The binder, a nanobody, covers a patch of β-strands and a short adjoining helical turn on its target, a bacterial AtuA-like ferredoxin-fold domain-containing protein. This surface mixes aromatic and aliphatic side chains with several charged ones. All structures and binding effects described here are computed, not measured.

Target sequence: MRVMLHEVAHCRAGDKGDTSILSLFPFDDRHFADLEREVTTERVREHLAGQVRGEVVRYVLPKLCALQFRCRQALDGGVTTSLALDTHGKGMSSRLLAMEIELSG

Starting nanobody: EVQLVESGGRLVRTGGSLRLSCAASGLTSDNYDSSWFRQAPGKEREVVADISGSDGSTWHADFVKGRFTISRDNAKNTVYLQMNSLKPEDTAVYYCARYYVEEFLIIDHWGQGTQVTVSS

A model of the two together, with the target as the first chain:
Amino acid sequence: MRVMLHEVAHCRAGDKGDTSILSLFPFDDRHFADLEREVTTERVREHLAGQVRGEVVRYVLPKLCALQFRCRQALDGGVTTSLALDTHGKGMSSRLLAMEIELSG
Amino acid sequence: EVQLVESGGRLVRTGGSLRLSCAASGLTSDNYDSSWFRQAPGKEREVVADISGSDGSTWHADFVKGRFTISRDNAKNTVYLQMNSLKPEDTAVYYCARYYVEEFLIIDHWGQGTQVTVSS
Repeated sequence: MRVMLHEVAHCRAGDKGDTSILSLFPFDDRHFADLEREVTTERVREHLAGQVRGEVVRYVLPKLCALQFRCRQALDGGVTTSLALDTHGKGMSSRLLAMEIELSG
Repeated sequence: EVQLVESGGRLVRTGGSLRLSCAASGLTSDNYDSSWFRQAPGKEREVVADISGSDGSTWHADFVKGRFTISRDNAKNTVYLQMNSLKPEDTAVYYCARYYVEEFLIIDHWGQGTQVTVSS
């Protein structure tokens, strides 16, 4: 069954230096395995390609039933990051949550 | 200021044992969960083991179950990874992390890593 990620998960964006941090939690822990399988670093990089210029690294945190993505941005003096402060807080997480994933049956 | 320092990585032979340590400063161990990750060249960083800050419960990835054990010493603010029955496939840089969750944002800290090399 294909769903939009926002139907089954919560995502919050934060910043640490030039790195955007996306924390992704399923509403129901039963979907964690689907999130781990479907929300890969490759898909995140592709889905956010207009906003992320650097490496995307994924951390799987099983105790939290959560995925964290650290998205490095190649900065020309930080202009993109500062212009996107409001966007990073809302836009990046909202854009990630517009990803379509396959739930297992 | 939070600092995590891994130590104990070295060259060992297949079948050998090694204990990694991760000493933390600027944190209380009671507030944070702790994990060990590893990254082999060209591979994605993968979680190896986790220990809960609140109740000390542990989790180990299937590929290390029975061979690796995470533990911690709160008095020393240090987390350990005991690695037994080492295989060449265990060759990687090993990282420790400490983390907690605040309003669905994961607050995390990482060390610089320690190299483990397992020779045949």

Residues are numbered sequentially along each chain, not by an antibody scheme. Each design makes one mutation in the parent sequence, meaning the best nanobody so far.

Can you say whether Leu105→Lys, in CDR3, raises predicted binding?

Prediction: It doesn't; it lowers it. Leu105 rests against the target's Arg12, and a lysine would bring a second positive charge to that spot. Repulsion is plausible, but this design cannot be placed reliably on the target, so its contacts are unknown. Leu105 stays.

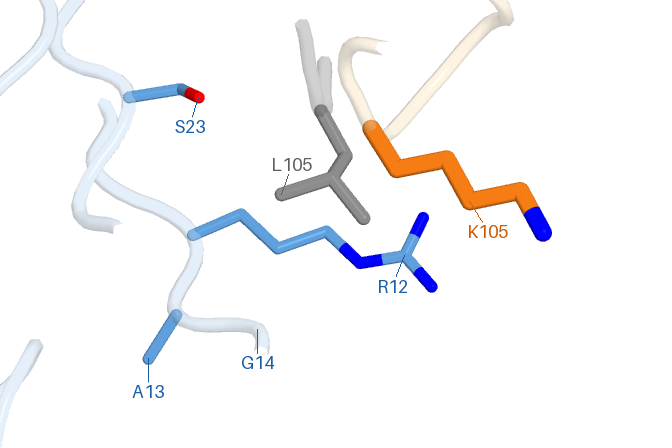
Leu105→Lys laid onto the parent's pose, with the old side chain gray, the new one orange and target residues Arg12, Ala13, Gly14 and Ser23 blue. Dashes in these pictures mark polar contacts in a single prediction; the description keeps to bonds found in a majority of the models.

Is the Tyr99→Met design expected to bind worse than the parent sequence?

Prediction: Yes, worse. Tyr99, in CDR3, lies against the target's Leu61 and Leu64. A flexible methionine may cover these leucines less well than a broad, rigid ring, though the modelled complex is too uncertain to show it. Tyr99 is retained.

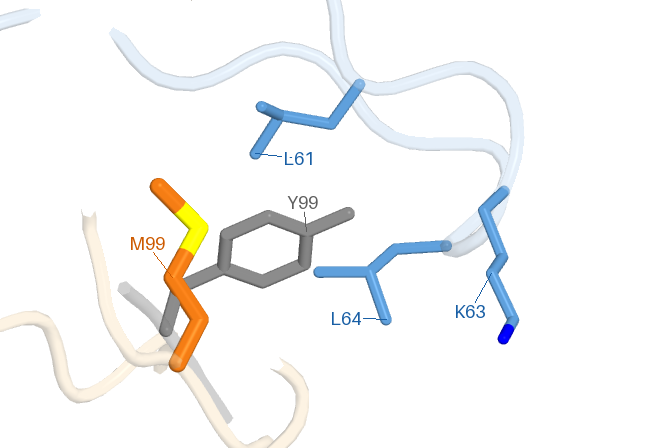
Tyr99→Met beside the target's Leu61, Lys63 and Leu64.

How would Ile106→Val change the modelled interaction with the target?

Prediction: It likely wouldn't change it. Ile106, in CDR3, touches the target's Ser23, Phe25, Leu61, Leu64 and Gln68, with backbone hydrogen bonds to Ser23 and Gln68. Valine, one carbon smaller, keeps the packing with Ser23, Phe25 and Leu61 and the bond to Gln68, which apparently suffices. The parent sequence is unchanged.

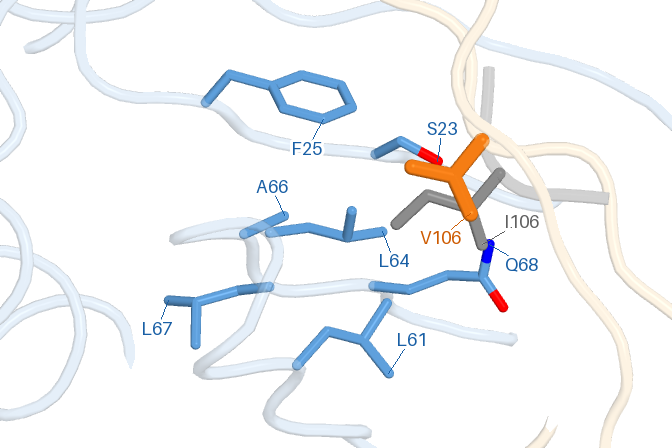
Ile106→Val among target residues including Ser23, Phe25, Leu61, Leu64 and Gln68.

Is the Glu103→Gln design predicted to be a poorer binder than the parent sequence?

Prediction: No, a roughly equivalent one. Glu103, in CDR3, makes a salt bridge and a backbone hydrogen bond with the target's Arg12. Neutral glutamine keeps only the backbone bond, while the binder's Glu44 gains a hydrogen bond to the target's Thr41. The salt bridge may matter little, or its loss may be offset. Glu103 remains.

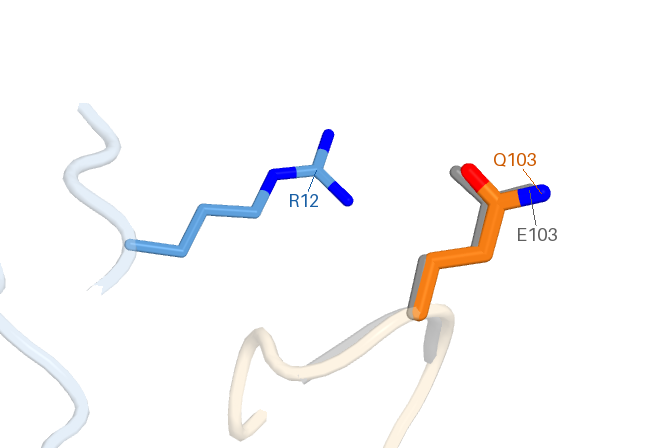
Glu103→Gln next to the target's Arg12.

Suppose the budget covers only designs that improve predicted binding. Does Asp33→Tyr qualify?

Prediction: It qualifies; binding goes up by a large margin. Asp33, in CDR1, only grazes the target's Leu64, whereas tyrosine packs against both Lys63 and Leu64. Its ring probably suits the leucine and the lysine's hydrocarbon stem better than a short carboxylate does.

Elsewhere, the binder's Val47 gains contact with the target's Val60, and the binder's Asp50 meets Pro62 and hydrogen-bonds to the Lys63 backbone. A salt bridge from the binder's Glu44 to the target's Arg58 is lost. Tyr33 enters the parent sequence.

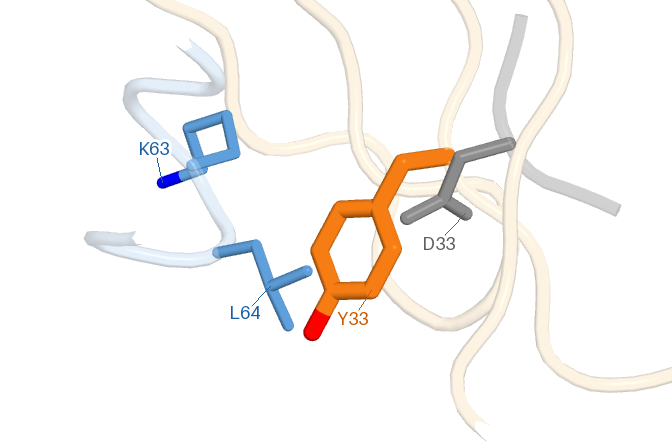
Asp33→Tyr beside the target's Lys63 and Leu64.

Does Asp50→Phe, in CDR2, raise computed binding?

Prediction: It doesn't; it lowers it. Phenylalanine touches more of the target than aspartate does, from Leu61 through Leu64, but cannot keep the hydrogen bond to the Lys63 backbone. The binder's Val47, Trp59 and Phe104 also lose contact with the target's Val60, Lys63 and Arg12, respectively. The added packing seems not to repay these losses, and Asp50 stays.

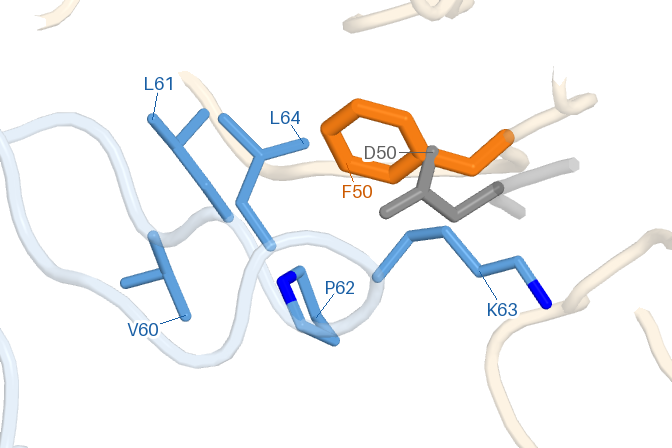
Asp50→Phe along the target's Val60 through Leu64.

Is the Phe104→Gly design expected to bind worse than the parent sequence?

Prediction: No, it's better. Phe104, in CDR3, leans on the target's His10 and Arg12, while glycine merely brushes Arg12, Ser23 and Phe25. The contacts do not explain the gain. Perhaps glycine allows a backbone shape that seats the neighbouring loop residues more comfortably. Gly104 is carried forward with Tyr33.

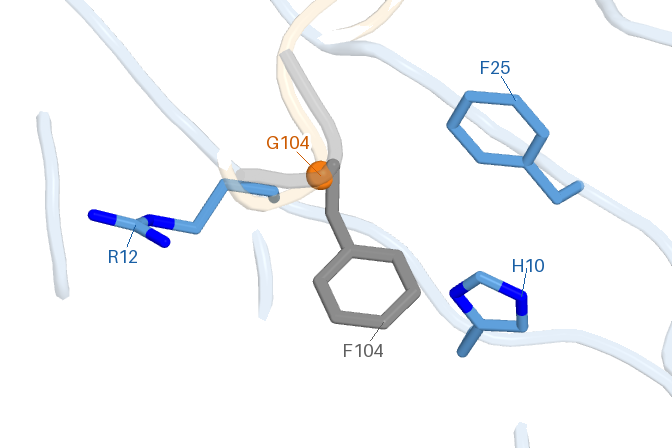
Phe104→Gly near the target's His10, Arg12 and Phe25.

How would Asp50→Gly change the modelled interaction?

Prediction: It would weaken it. Asp50 sits against the target's Pro62 and Lys63 and hydrogen-bonds to the Lys63 backbone. Glycine has no side chain to do either job and keeps only a faint contact with Lys63, which probably accounts for the decline. The parent sequence keeps Asp50.

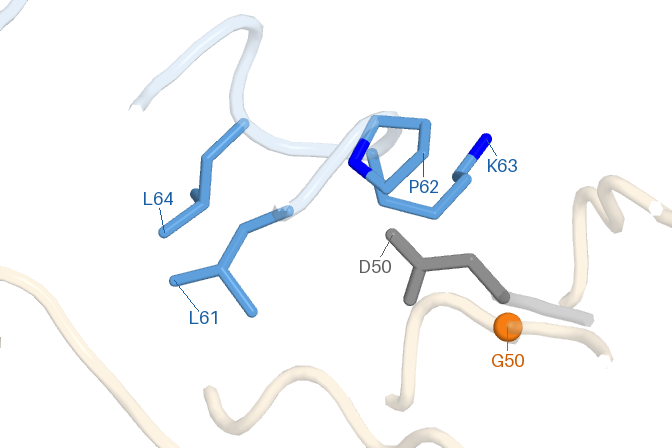
Asp50→Gly with the target's Leu61, Pro62, Lys63 and Leu64.

Is the Tyr33→Asp design predicted to be a poorer binder than the parent sequence?

Prediction: Yes, a poorer one. Restoring the starting residue replaces the ring's packing against the target's Lys63 and Leu64 with marginal contact. Covering these residues appears to be worth more here than offering the lysine an opposite charge. Tyr33 is retained.

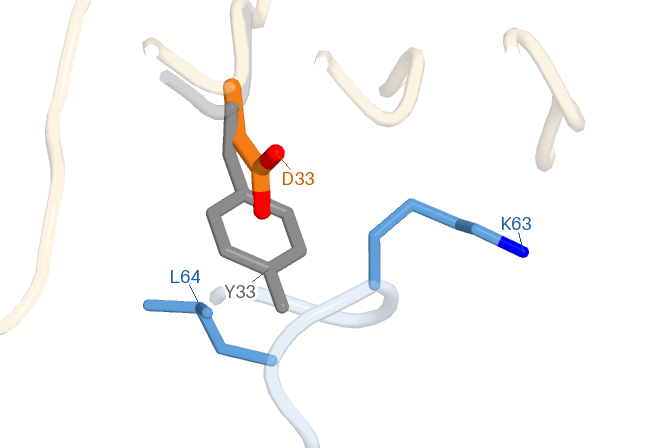
Tyr33→Asp beside the target's Lys63 and Leu64.

If only gains in predicted binding are funded, does Ser52→Asp qualify?

Prediction: It doesn't; binding is about flat. Serine and aspartate at this CDR2 position both scarcely reach the target's Lys63. The new charge forms no salt bridge, presumably because it is poorly placed for one. Ser52 stays.

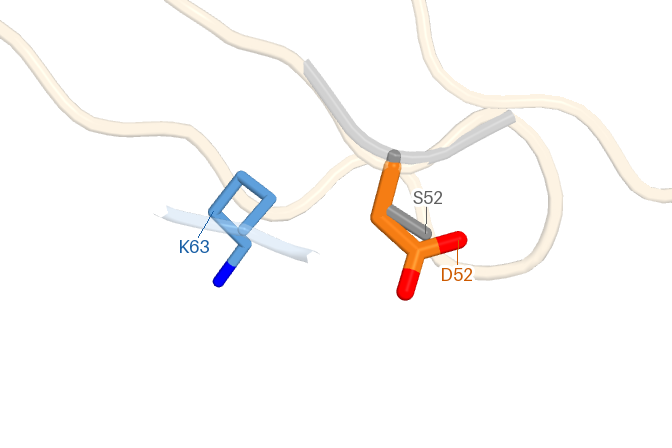
Ser52→Asp near the target's Lys63.

Can you say whether Val101→Phe, in CDR3, raises predicted binding?

Prediction: It doesn't; it lowers it sharply. Both side chains pack against the target's Phe25 and Leu64. With phenylalanine, however, the binder's Phe37 and Trp59 lose their respective contacts with the target's Leu61 and Lys63, and the binder's Ile106 loses its backbone hydrogen bond to Ser23. The ring is probably too large for the space and displaces other parts of the interface. Val101 remains.

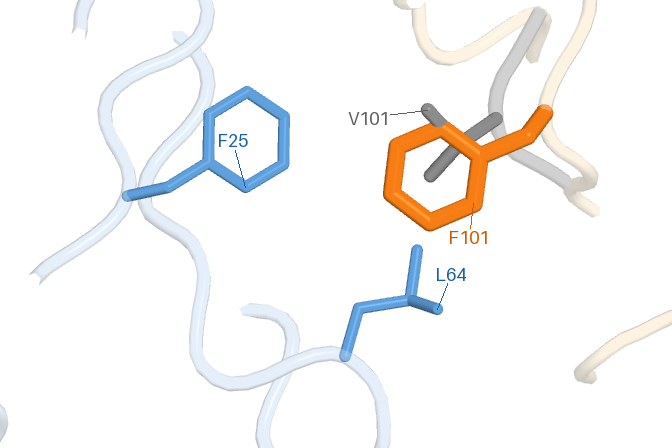
Val101→Phe with the target's Phe25 and Leu64.

Is the Asp108→Leu design expected to bind worse than the parent sequence?

Prediction: No, it's better. Asp108, in CDR3, forms a salt bridge with the target's Arg70, whereas leucine settles against the target's Tyr59. Nonpolar contact with that ring may be worth more than an ion pair that competes with water. The gain comes even though the binder's Leu105 and Ile106 stop packing against the target's Gly14 and Gln68, respectively. Leu108 joins Tyr33 and Gly104 in the parent sequence.

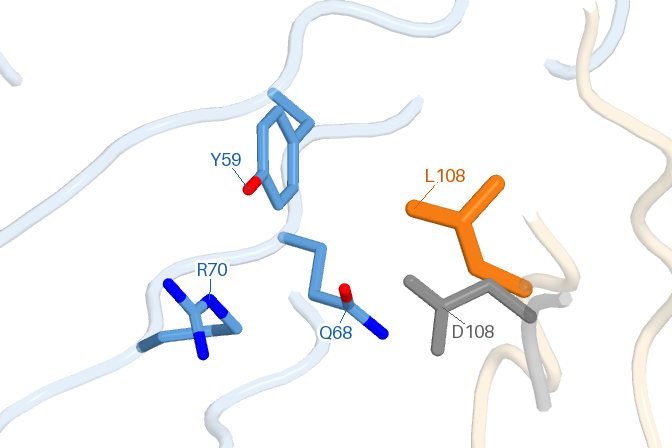
Asp108→Leu among the target's Tyr59, Gln68 and Arg70.

How would Glu103→Asp change the computed interaction?

Prediction: It likely wouldn't change it. In the current parent sequence, Glu103 holds the target's Arg12 through a backbone hydrogen bond alone, and the shorter aspartate does the same. A main-chain bond should depend little on side-chain identity, which also fits the glutamine result. Glu103 is kept.

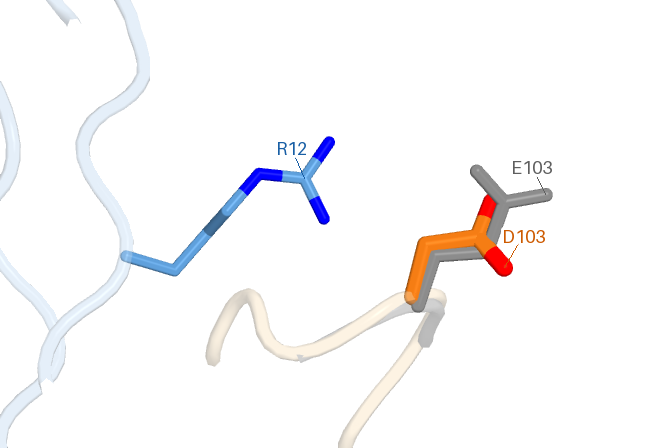
Glu103→Asp next to the target's Arg12.

Is the Gly104→Ile design predicted to be a poorer binder than the parent sequence?

Prediction: Yes, a poorer one. Where glycine hardly meets the target, isoleucine packs against its His10 and Arg12, as phenylalanine does. Both bulky residues trail glycine despite that contact, suggesting that the loop benefits from room or backbone freedom here. Gly104 stays.

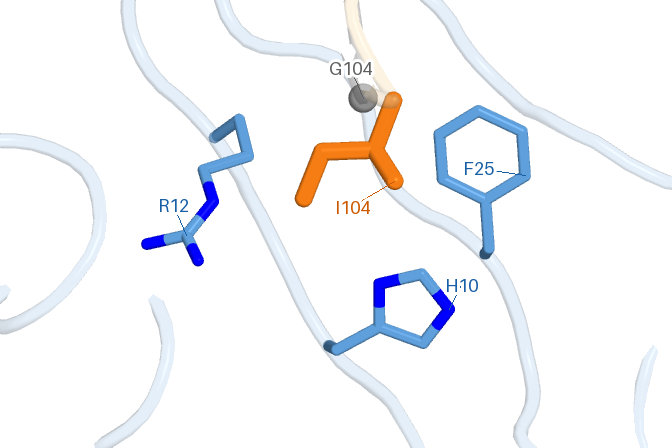
Gly104→Ile near the target's His10, Arg12 and Phe25.

With a budget reserved for higher predicted binding, does Asp50→Trp qualify?

Prediction: It doesn't; binding falls a long way. Tryptophan still touches the target's Lys63 but gives up aspartate's hydrogen bond and its contact with Pro62. The binder's Phe37 and Val47 come away from the target's Tyr59 and Val60, and the binder's Ser57 loses its hydrogen bond to Lys63.

The binder's Glu44 regains its salt bridge with the target's Arg58, and the binder's Leu108 adds a backbone hydrogen bond to Arg70. Together these changes suggest that the large ring shifts the nanobody into a poorer fit. Asp50 is retained.

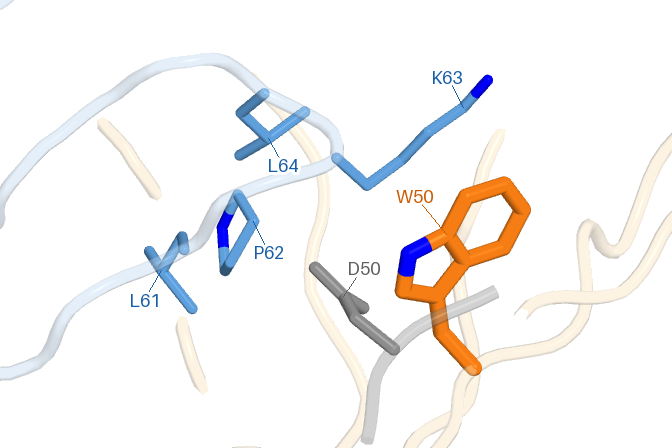
Asp50→Trp with the target's Leu61, Pro62, Lys63 and Leu64.

Does Ser57→Glu, in CDR2, raise computed binding?

Prediction: It doesn't; binding is about level. Ser57 hydrogen-bonds to the target's Lys63, while the longer glutamate only skims that residue and makes no salt bridge. The serine's bond therefore seems dispensable, but with nothing gained, the parent sequence stands.

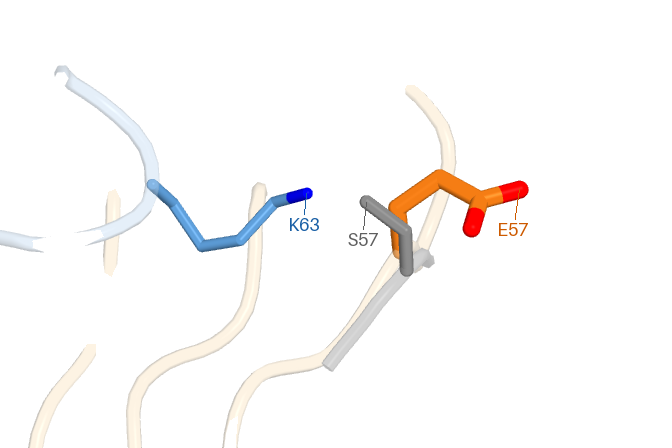
Ser57→Glu near the target's Lys63.

The best design overall carries Asp33→Tyr, Phe104→Gly and Asp108→Leu. It is predicted to bind far better than the starting nanobody, and its interface is modelled with confidence.

Final nanobody: EVQLVESGGRLVRTGGSLRLSCAASGLTSDNYYSSWFRQAPGKEREVVADISGSDGSTWHADFVKGRFTISRDNAKNTVYLQMNSLKPEDTAVYYCARYYVEEGLIILHWGQGTQVTVSS

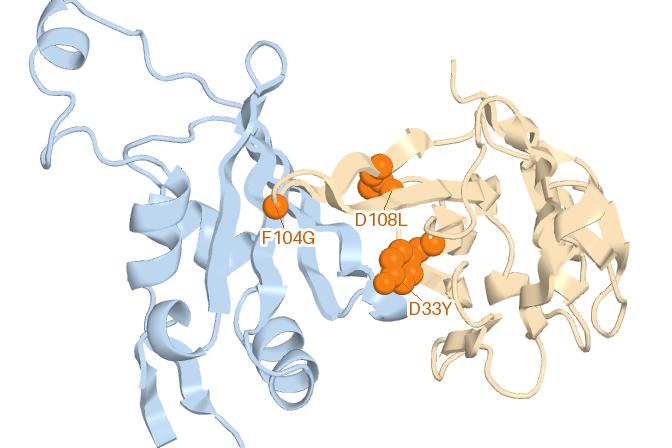
The whole final complex, with the target pale blue, the binder pale orange and the mutations Asp33→Tyr, Phe104→Gly and Asp108→Leu as orange spheres.

Against this target, the predictions favor well-fitted nonpolar cover for its Phe25 and its stretch from Tyr59 to Leu64. On the binder, that means tyrosines at 33 and 99, a compact valine at 101, isoleucine or valine at 106 and leucine at 108. The binder's Phe37, Arg45, Val47, Trp59 and Trp110 also pack against this stretch, though none is varied. The predictions further favor aspartate at binder position 50, hydrogen-bonded to the target's backbone, along with glycine at 104 and leucine over lysine at 105.

They disfavor large rings at binder positions 50 and 101, glycine at 50, bulk at 104 and loss of the ring at 33 or 99. Charge pairing offers little expected benefit in these designs: acids at binder positions 52 and 57 add nothing, position 103 does about as well with a neutral glutamine, and position 108 does better with hydrophobic packing than with its salt bridge.